The target is a cyclic-phosphate processing receiver domain-containing protein from Gammaproteobacteria, possibly a single domain of the full protein.

Target sequence: MTQLIAIREDDERRTQAMRLILKQKQPECLQAFFDNAPEMIAWLKNNLSSVTLISLDHDLGPNREKKGEVFDPGIGREVVDFLVSQRPICPVIIHTTNPQGGEGMKWALEEGGWQHETVIPFQDIEWIEGLWIRKVLELGKGEGEGV

The starting design is a 74-residue minibinder: QAASAAKRKAIRKLSAELSEVFFEIYNALQKMYQEAKKNGDKEGMEEITAMIEMLQELIDEMERAMRELAKALQ

Computed backbone of the complex, before any changes:
């Protein structure tokens, strides 16, 4: 089964580190990155059945300007609200330091029957090369829905 | 019925309180790491990273326990 990880993260240094460690540790894994909730949700509506792992941050930056328009990048809870309206198909990593947001996401996923795990970000990118990639490999190893 | 609903509410409140405690520990470790990095203390940075990994293990165990309790109350 082809691995397809969908990641919501708006920090370019983090996304670069994630791309690099995935290429090193799971080179056949397909990767989809989103820096806002609305675009990730739109993509998931058409692609969810192919996704094998999701990793979500809760907090995004303040409203942003794109081509002269102000837009709200949303929060990770919005993606979770979409997911729990669907059948669970894969694990979800919550990679946030926001305890209230993380709790909301965790309990919504639990109620929706989605497997979920928390990875705590630490410093800039050190956690991606350690904690995060180990959890990614753990959840992709024979413990999930198998062959 | 009412006792079961009260138990579920208590479990979620406990989970939220534990998350706040873990966040405080995380913040303290972040501060310690920044101090080690400022001083060029690579061994200190490694020790604090190991403590963060231990904190991650505690979070995993807590989340597993909370899921089991929530499941038992359905």

The site spans a helix bearing the target's Pro99, Glu103, Lys106, Trp107 and Glu110, a strand through Thr118, and a loop with Ile120, Phe122 and Gln123. Two binder helices lie across it. All structures and outcomes here are computed, not measured, with changes in binding reflecting how a structure prediction model rates each variant's interface.

The first variant changes the binder's Phe23 to Ser, Leu29 to Phe and Ile59 to Thr. Phe23 rests on the target's Thr97 and Pro99, Leu29 grazes Phe122, and Ile59 lies against Thr118 and Ile120. Predicted binding is reduced. Ser23 keeps only Pro99, Thr59 makes no lasting contact, and Phe29 gains nothing, so the two smaller side chains probably leave too much surface uncovered.

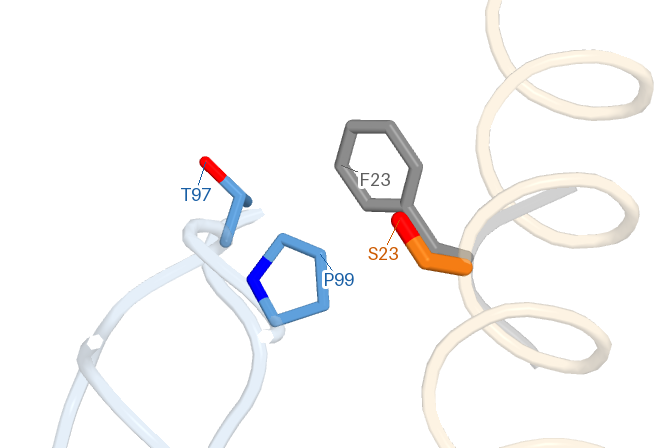
Phe23 to Ser near the target's Thr97 and Pro99, with the old side chain in gray, the new one in orange and target residues in blue. The close-ups each come from a single predicted structure, whose polar contacts are dashed; the description keeps to bonds found in a majority of the models.

Next come Tyr26 to Phe and Gln56 to Asp. Tyr26 touches the target's Thr97 and Ile120 through Phe122, hydrogen bonding to the Pro121 backbone. Gln56 bonds to the backbone of Thr118 and Ile120 and touches Leu131. This variant comes out far behind in the prediction. Phe26 lacks the hydroxyl, and the shorter Asp56 keeps only Leu131. All those backbone bonds disappear together, which may explain the drop.

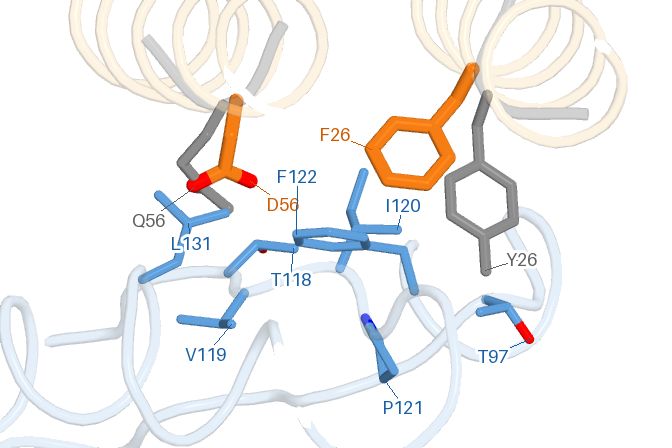
Tyr26 to Phe and Gln56 to Asp, with target residues including Thr118, Ile120, Pro121 and Phe122.

Another variant pairs Gln30 to Lys with Glu53 to Gln. Gln30 sits on the target's Phe122 and hydrogen bonds to Gln123, while Glu53 touches Leu131 and forms a salt bridge with Arg134. The pair is much less likely to bind, by the model, which cannot place the binder reliably. Lysine cannot accept hydrogen bonds as an amide does, and Gln53 has no charge to offer Arg134, so either could contribute.

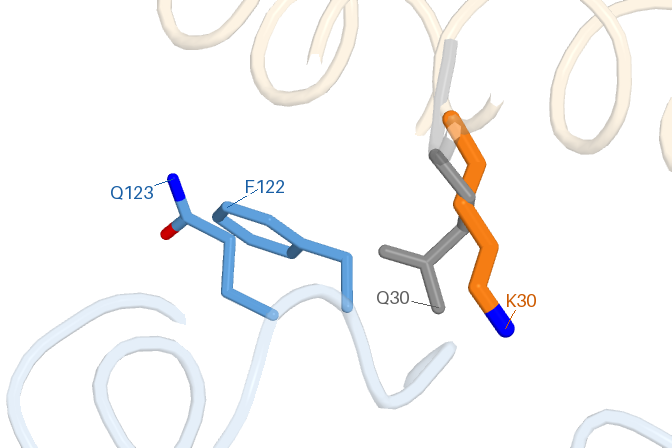
Gln30 to Lys beside the target's Phe122 and Gln123.

Ala16 to Glu, at a position just brushing the target's Glu103, is combined with Ile59 to Pro, over Thr118 and Ile120. Predicted binding falls sharply, and no dependable arrangement emerges. Proline likely disrupts the binder's second helix, and Glu16 would bring one negative charge near another.

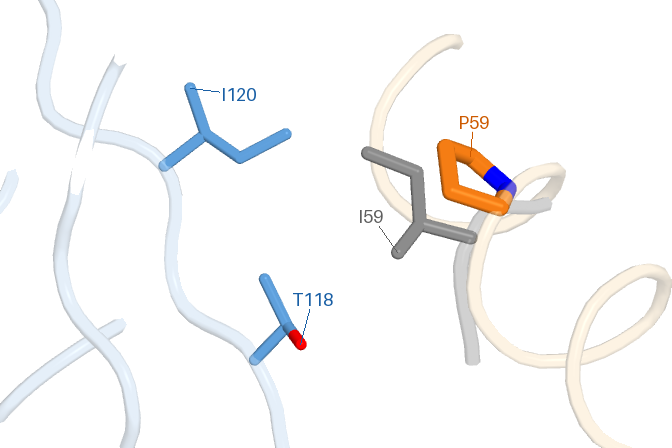
Ile59 to Pro near the target's Thr118 and Ile120.

The next substitutions are Ile11 to Gln, Gln56 to Arg and Glu63 to Leu. Ile11 hardly reaches the target's Trp107, Gln56 makes its backbone bonds, and Glu63 pairs with Lys106 and hydrogen bonds to Thr118. The result is far behind in the prediction, with the binder's position uncertain. Leucine can make neither of Glu63's polar contacts, and Arg56 may sit poorly near the target's positive Lys135.

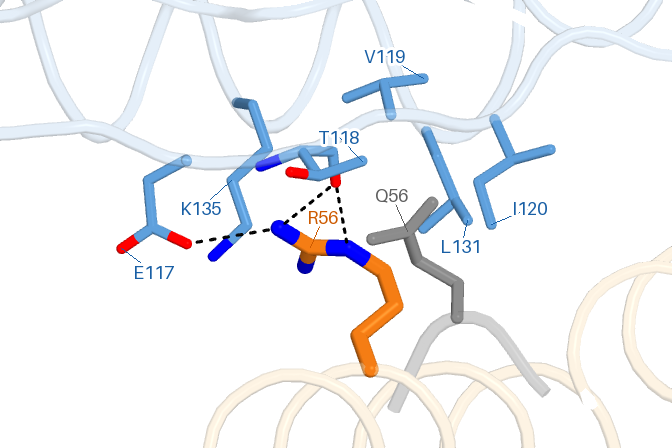
Gln56 to Arg, with target residues including Thr118, Ile120, Leu131 and Lys135.

Gln56 to Asp returns, now with Lys71 to Arg. Gln56 bonds to the target's Thr118 and Ile120, whereas Lys71 has no consistent partner. Predicted binding is improved, and this becomes the parent sequence. Arg71 forms a salt bridge with the target's Glu110, plausibly helped by its broad charged tip. Asp56 again keeps only Leu131, so losing Gln56's bonds is tolerable here. Tyr26 also loses its Pro121 bond, which leaves the earlier drop with Phe26 poorly explained by contacts.

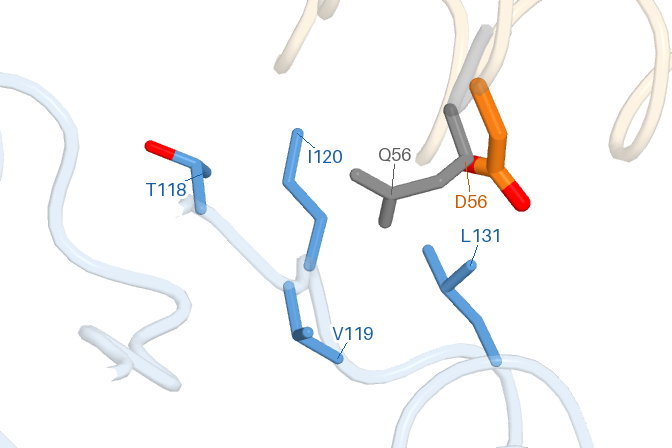
Gln56 to Asp near the target's Thr118, Ile120 and Leu131.

On this parent, Gln30 to Asn accompanies Ile59 to Lys. Gln30 engages the target's Phe122 and Gln123, and Ile59 now only skims Ile120. The variant is more likely to bind, by the model, and both substitutions carry forward. Asn30 nestles against the same two loop residues. Lys59 lies along Ile120 and hydrogen bonds to the backbone and side chain of Thr118. Lysine seems suited to this spot, with a greasy stem for the isoleucine and an amine for the threonine.

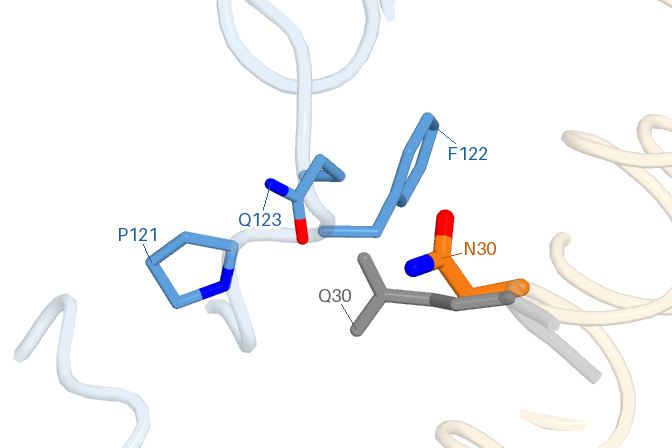
Gln30 to Asn beside the target's Pro121, Phe122 and Gln123.

Asn30 to Ile and Arg71 to His then alter the contacts with the target's Phe122 and Gln123 and the salt bridge to Glu110. Predicted binding is greatly reduced. Ile30 keeps Phe122 but loses Gln123, and His71 meets Glu110 with a hydrogen bond instead. A nonpolar side chain is probably a poor match for Gln123, and mostly neutral histidine a weaker partner for glutamate.

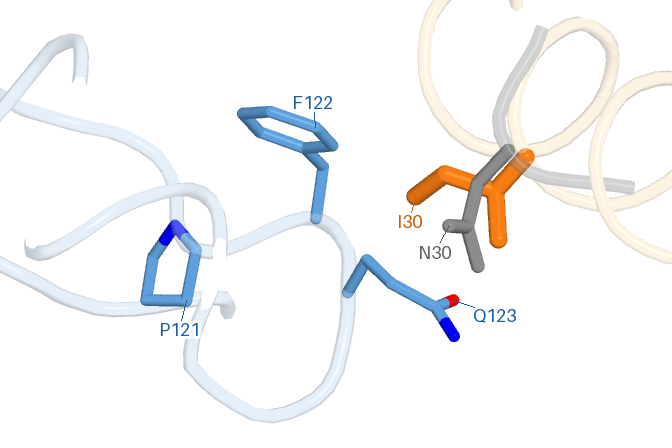
Asn30 to Ile beside the target's Pro121, Phe122 and Gln123.

Arg12 to Lys is tried with Asp60 to Ser. Arg12 leans on the target's Trp107 and pairs with Glu111, and Asp60 pairs with Lys135 while sitting near the like-charged Glu117. This variant comes out behind in the prediction. Lys12 preserves both contacts, but Ser60 scarcely reaches either neighbor, and Lys59 loses its backbone bond to Thr118. The Lys135 salt bridge may be worth more than relief from Glu117.

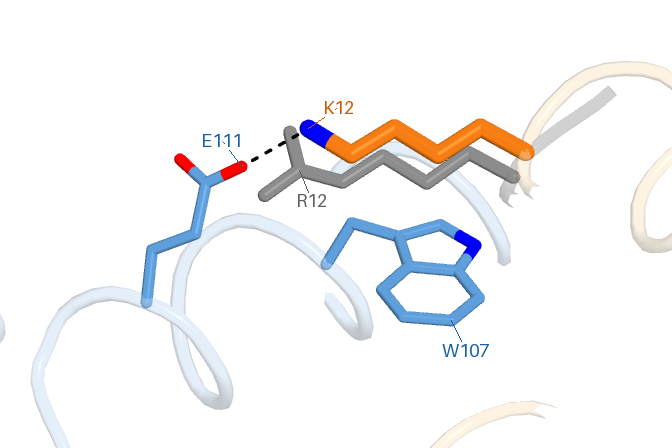
Arg12 to Lys near the target's Trp107 and Glu111.

Ser15 to Ala, Phe23 to Trp and Lys37 to Asn follow. Ser15 touches the target's Trp107 and hydrogen bonds to Glu103 and Lys106, Phe23 covers Thr96 through Pro99 plus Ile120, and Lys37 pairs with Glu126. The model finds this variant much less likely to bind. Ala15 keeps only Trp107, Asn37 loses its partner, and Trp23, despite its size, no longer touches Thr96 or Asn98. The lost polar contacts are a plausible cause.

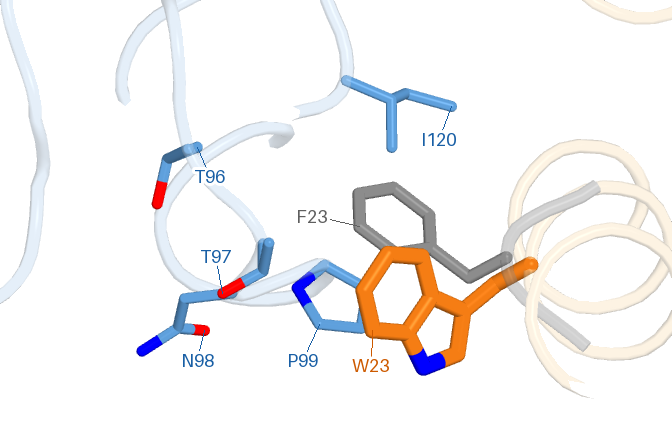
Phe23 to Trp, with the target's Thr96 through Pro99 and Ile120.

Tyr33 to Trp replaces a residue that only grazes the target's Glu126, while Glu63 to Arg reverses a charge that pairs with Lys106, lies near Glu103 and bonds to Thr118. Predicted binding drops steeply. Trp33 spreads over Gln123, Asp124 and Glu126, but Arg63 loses Thr118 and puts a positive charge beside Lys106. That repulsion and the lost bonds likely outweigh the added packing.

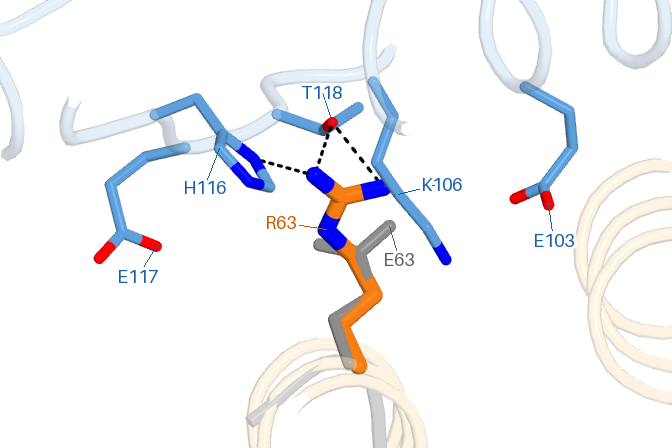
Glu63 to Arg, with target residues including Glu103, Lys106 and Thr118.

The next variant combines Phe23 to Gln, Ile52 to Gln and Ala70 to Val. Phe23 covers the patch around the target's Pro99, Ile52 touches Phe122, and Ala70 touches Trp107. It comes out ahead in the prediction and becomes the parent sequence. Gln23 retains Thr97 and Pro99, the other two keep their partners, and the binder's Ser19 gains a hydrogen bond to Glu103 and Leu29 a contact with Phe122. Valine may cover Trp107 more fully, but several salt bridges vanish, and the contacts do not clearly explain the gain.

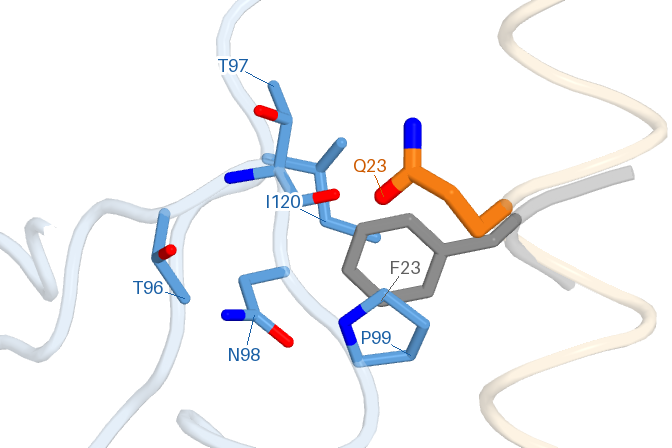
Phe23 to Gln, with the target's Thr96 through Pro99 and Ile120.

Ser15 to Glu, Thr49 to Tyr and Arg71 to Met come next. Ser15 bonds to the target's Glu103 and Lys106, Thr49 is at the fringe of Gln123, and Arg71 pairs with Glu110. Predicted binding is much reduced. Glu15 pairs with Lys106 and bonds to Trp107 but crowds the negative Glu103. Tyr49 reaches Phe122, while Met71 loses touch with the target. The charge clash and the missing Arg71 bridge are the likely costs.

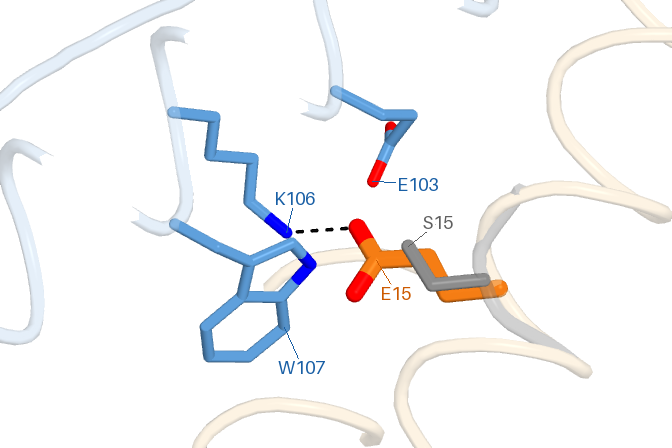
Ser15 to Glu among the target's Glu103, Lys106 and Trp107.

Thr49 to Phe, again at the edge of the target's Gln123, is paired with Arg67 to Ile, where arginine lies against Glu110 and His116. Predicted binding is essentially unchanged, and the parent stays. Phe49 reaches Phe122, and Ile67 keeps His116 while trading Glu110 for Trp107. The new nonpolar contacts may simply offset what is lost.

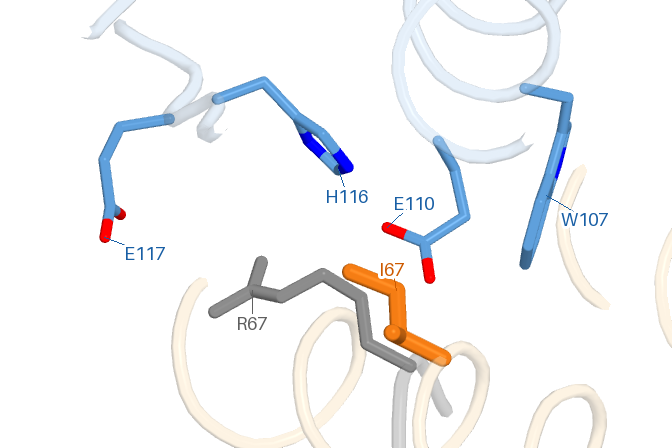
Arg67 to Ile near the target's Trp107, Glu110 and His116.

Ser15 to Asn, Gln23 to Asp and Arg71 to Lys change the residues facing, respectively, the target's Glu103 and Lys106, Thr97 and Pro99, and Glu110. The variant is far less likely to bind, by the model, and finds no convincing placement. Asparagine may be too bulky at 15, and a short, charged aspartate may cover Pro99 poorly. Lys71 made no steady contact in the starting design.

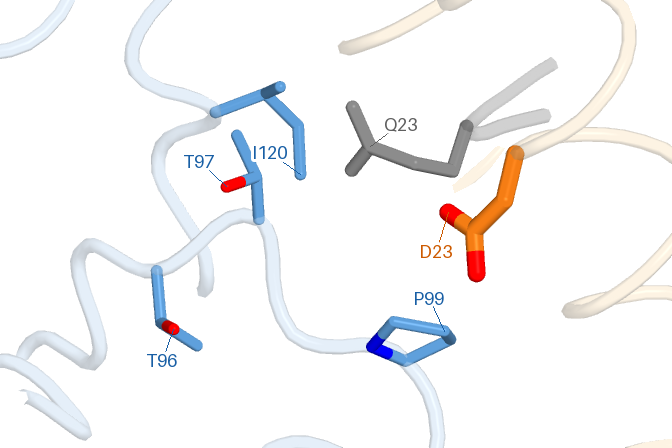
Gln23 to Asp near the target's Thr96, Thr97, Pro99 and Ile120.

Arg12 to Tyr, Ser19 to Arg and Arg71 to Val replace residues that touch the target's Trp107, hydrogen bond to Glu103 and pair with Glu110, in that order. This variant falls behind in the prediction. Tyr12 adds a hydrogen bond to Glu111, and Arg19 stretches across Pro99, Glu103 and Ile120, bonding to the Thr96 backbone. Those gains apparently cannot make up for losing Ser19's bond and Arg71's salt bridge.

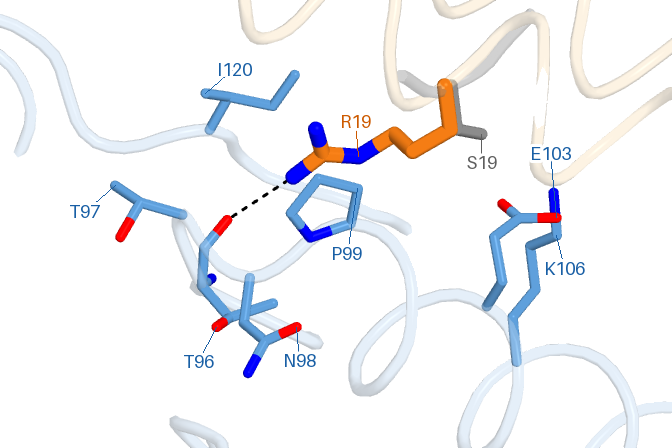
Ser19 to Arg, with target residues including Thr96, Pro99, Glu103 and Ile120.

The best design carries Phe23 to Gln, Gln30 to Asn, Ile52 to Gln, Gln56 to Asp, Ile59 to Lys, Ala70 to Val and Lys71 to Arg. Its predicted binding is greatly improved over the start, and the model is confident in its interface.

Its sequence: QAASAAKRKAIRKLSAELSEVFQEIYNALNKMYQEAKKNGDKEGMEEITAMQEMLDELKDEMERAMRELVRALQ

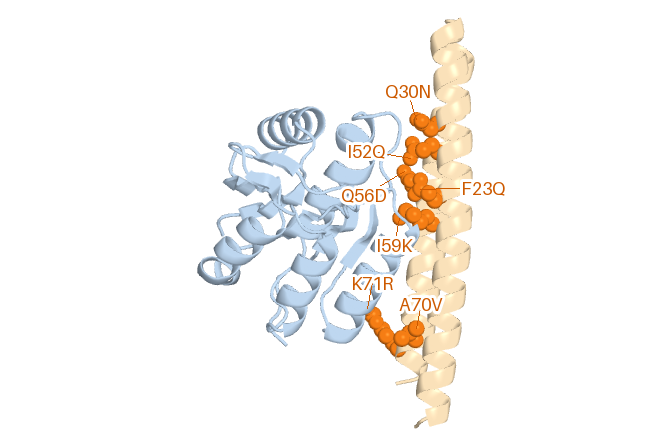
The whole final complex, with the target in pale blue, the binder in pale orange and side chains that differ from the start as orange spheres.

Because substitutions came in groups, the lessons for single positions are inferences. The predictions favor well-matched polar partners along the binder's second helix: Lys59 for the target's Thr118 and Ile120, Asp60 for Lys135, Glu63 for Lys106 and Thr118, and Arg71 for Glu110. On the first helix, they favor small hydroxyl side chains at 15 and 19 facing Glu103, glutamine at 23 over Pro99, tyrosine at 26 on Ile120, and an amide at 30 by Gln123. The target's two aromatic rings stay covered, Trp107 by the binder's Arg12, Met66 and Val70, and Phe122 by Leu29, Asn30 and Gln52.

The predictions argue against proline within the helix, a new acid beside the target's Glu103, a positive charge facing Lys106, and giving up the binder's Ser15, Glu63 or Arg71. Extra bulk brings no clear benefit, as none of the variants that add an aromatic ring comes out ahead in the prediction.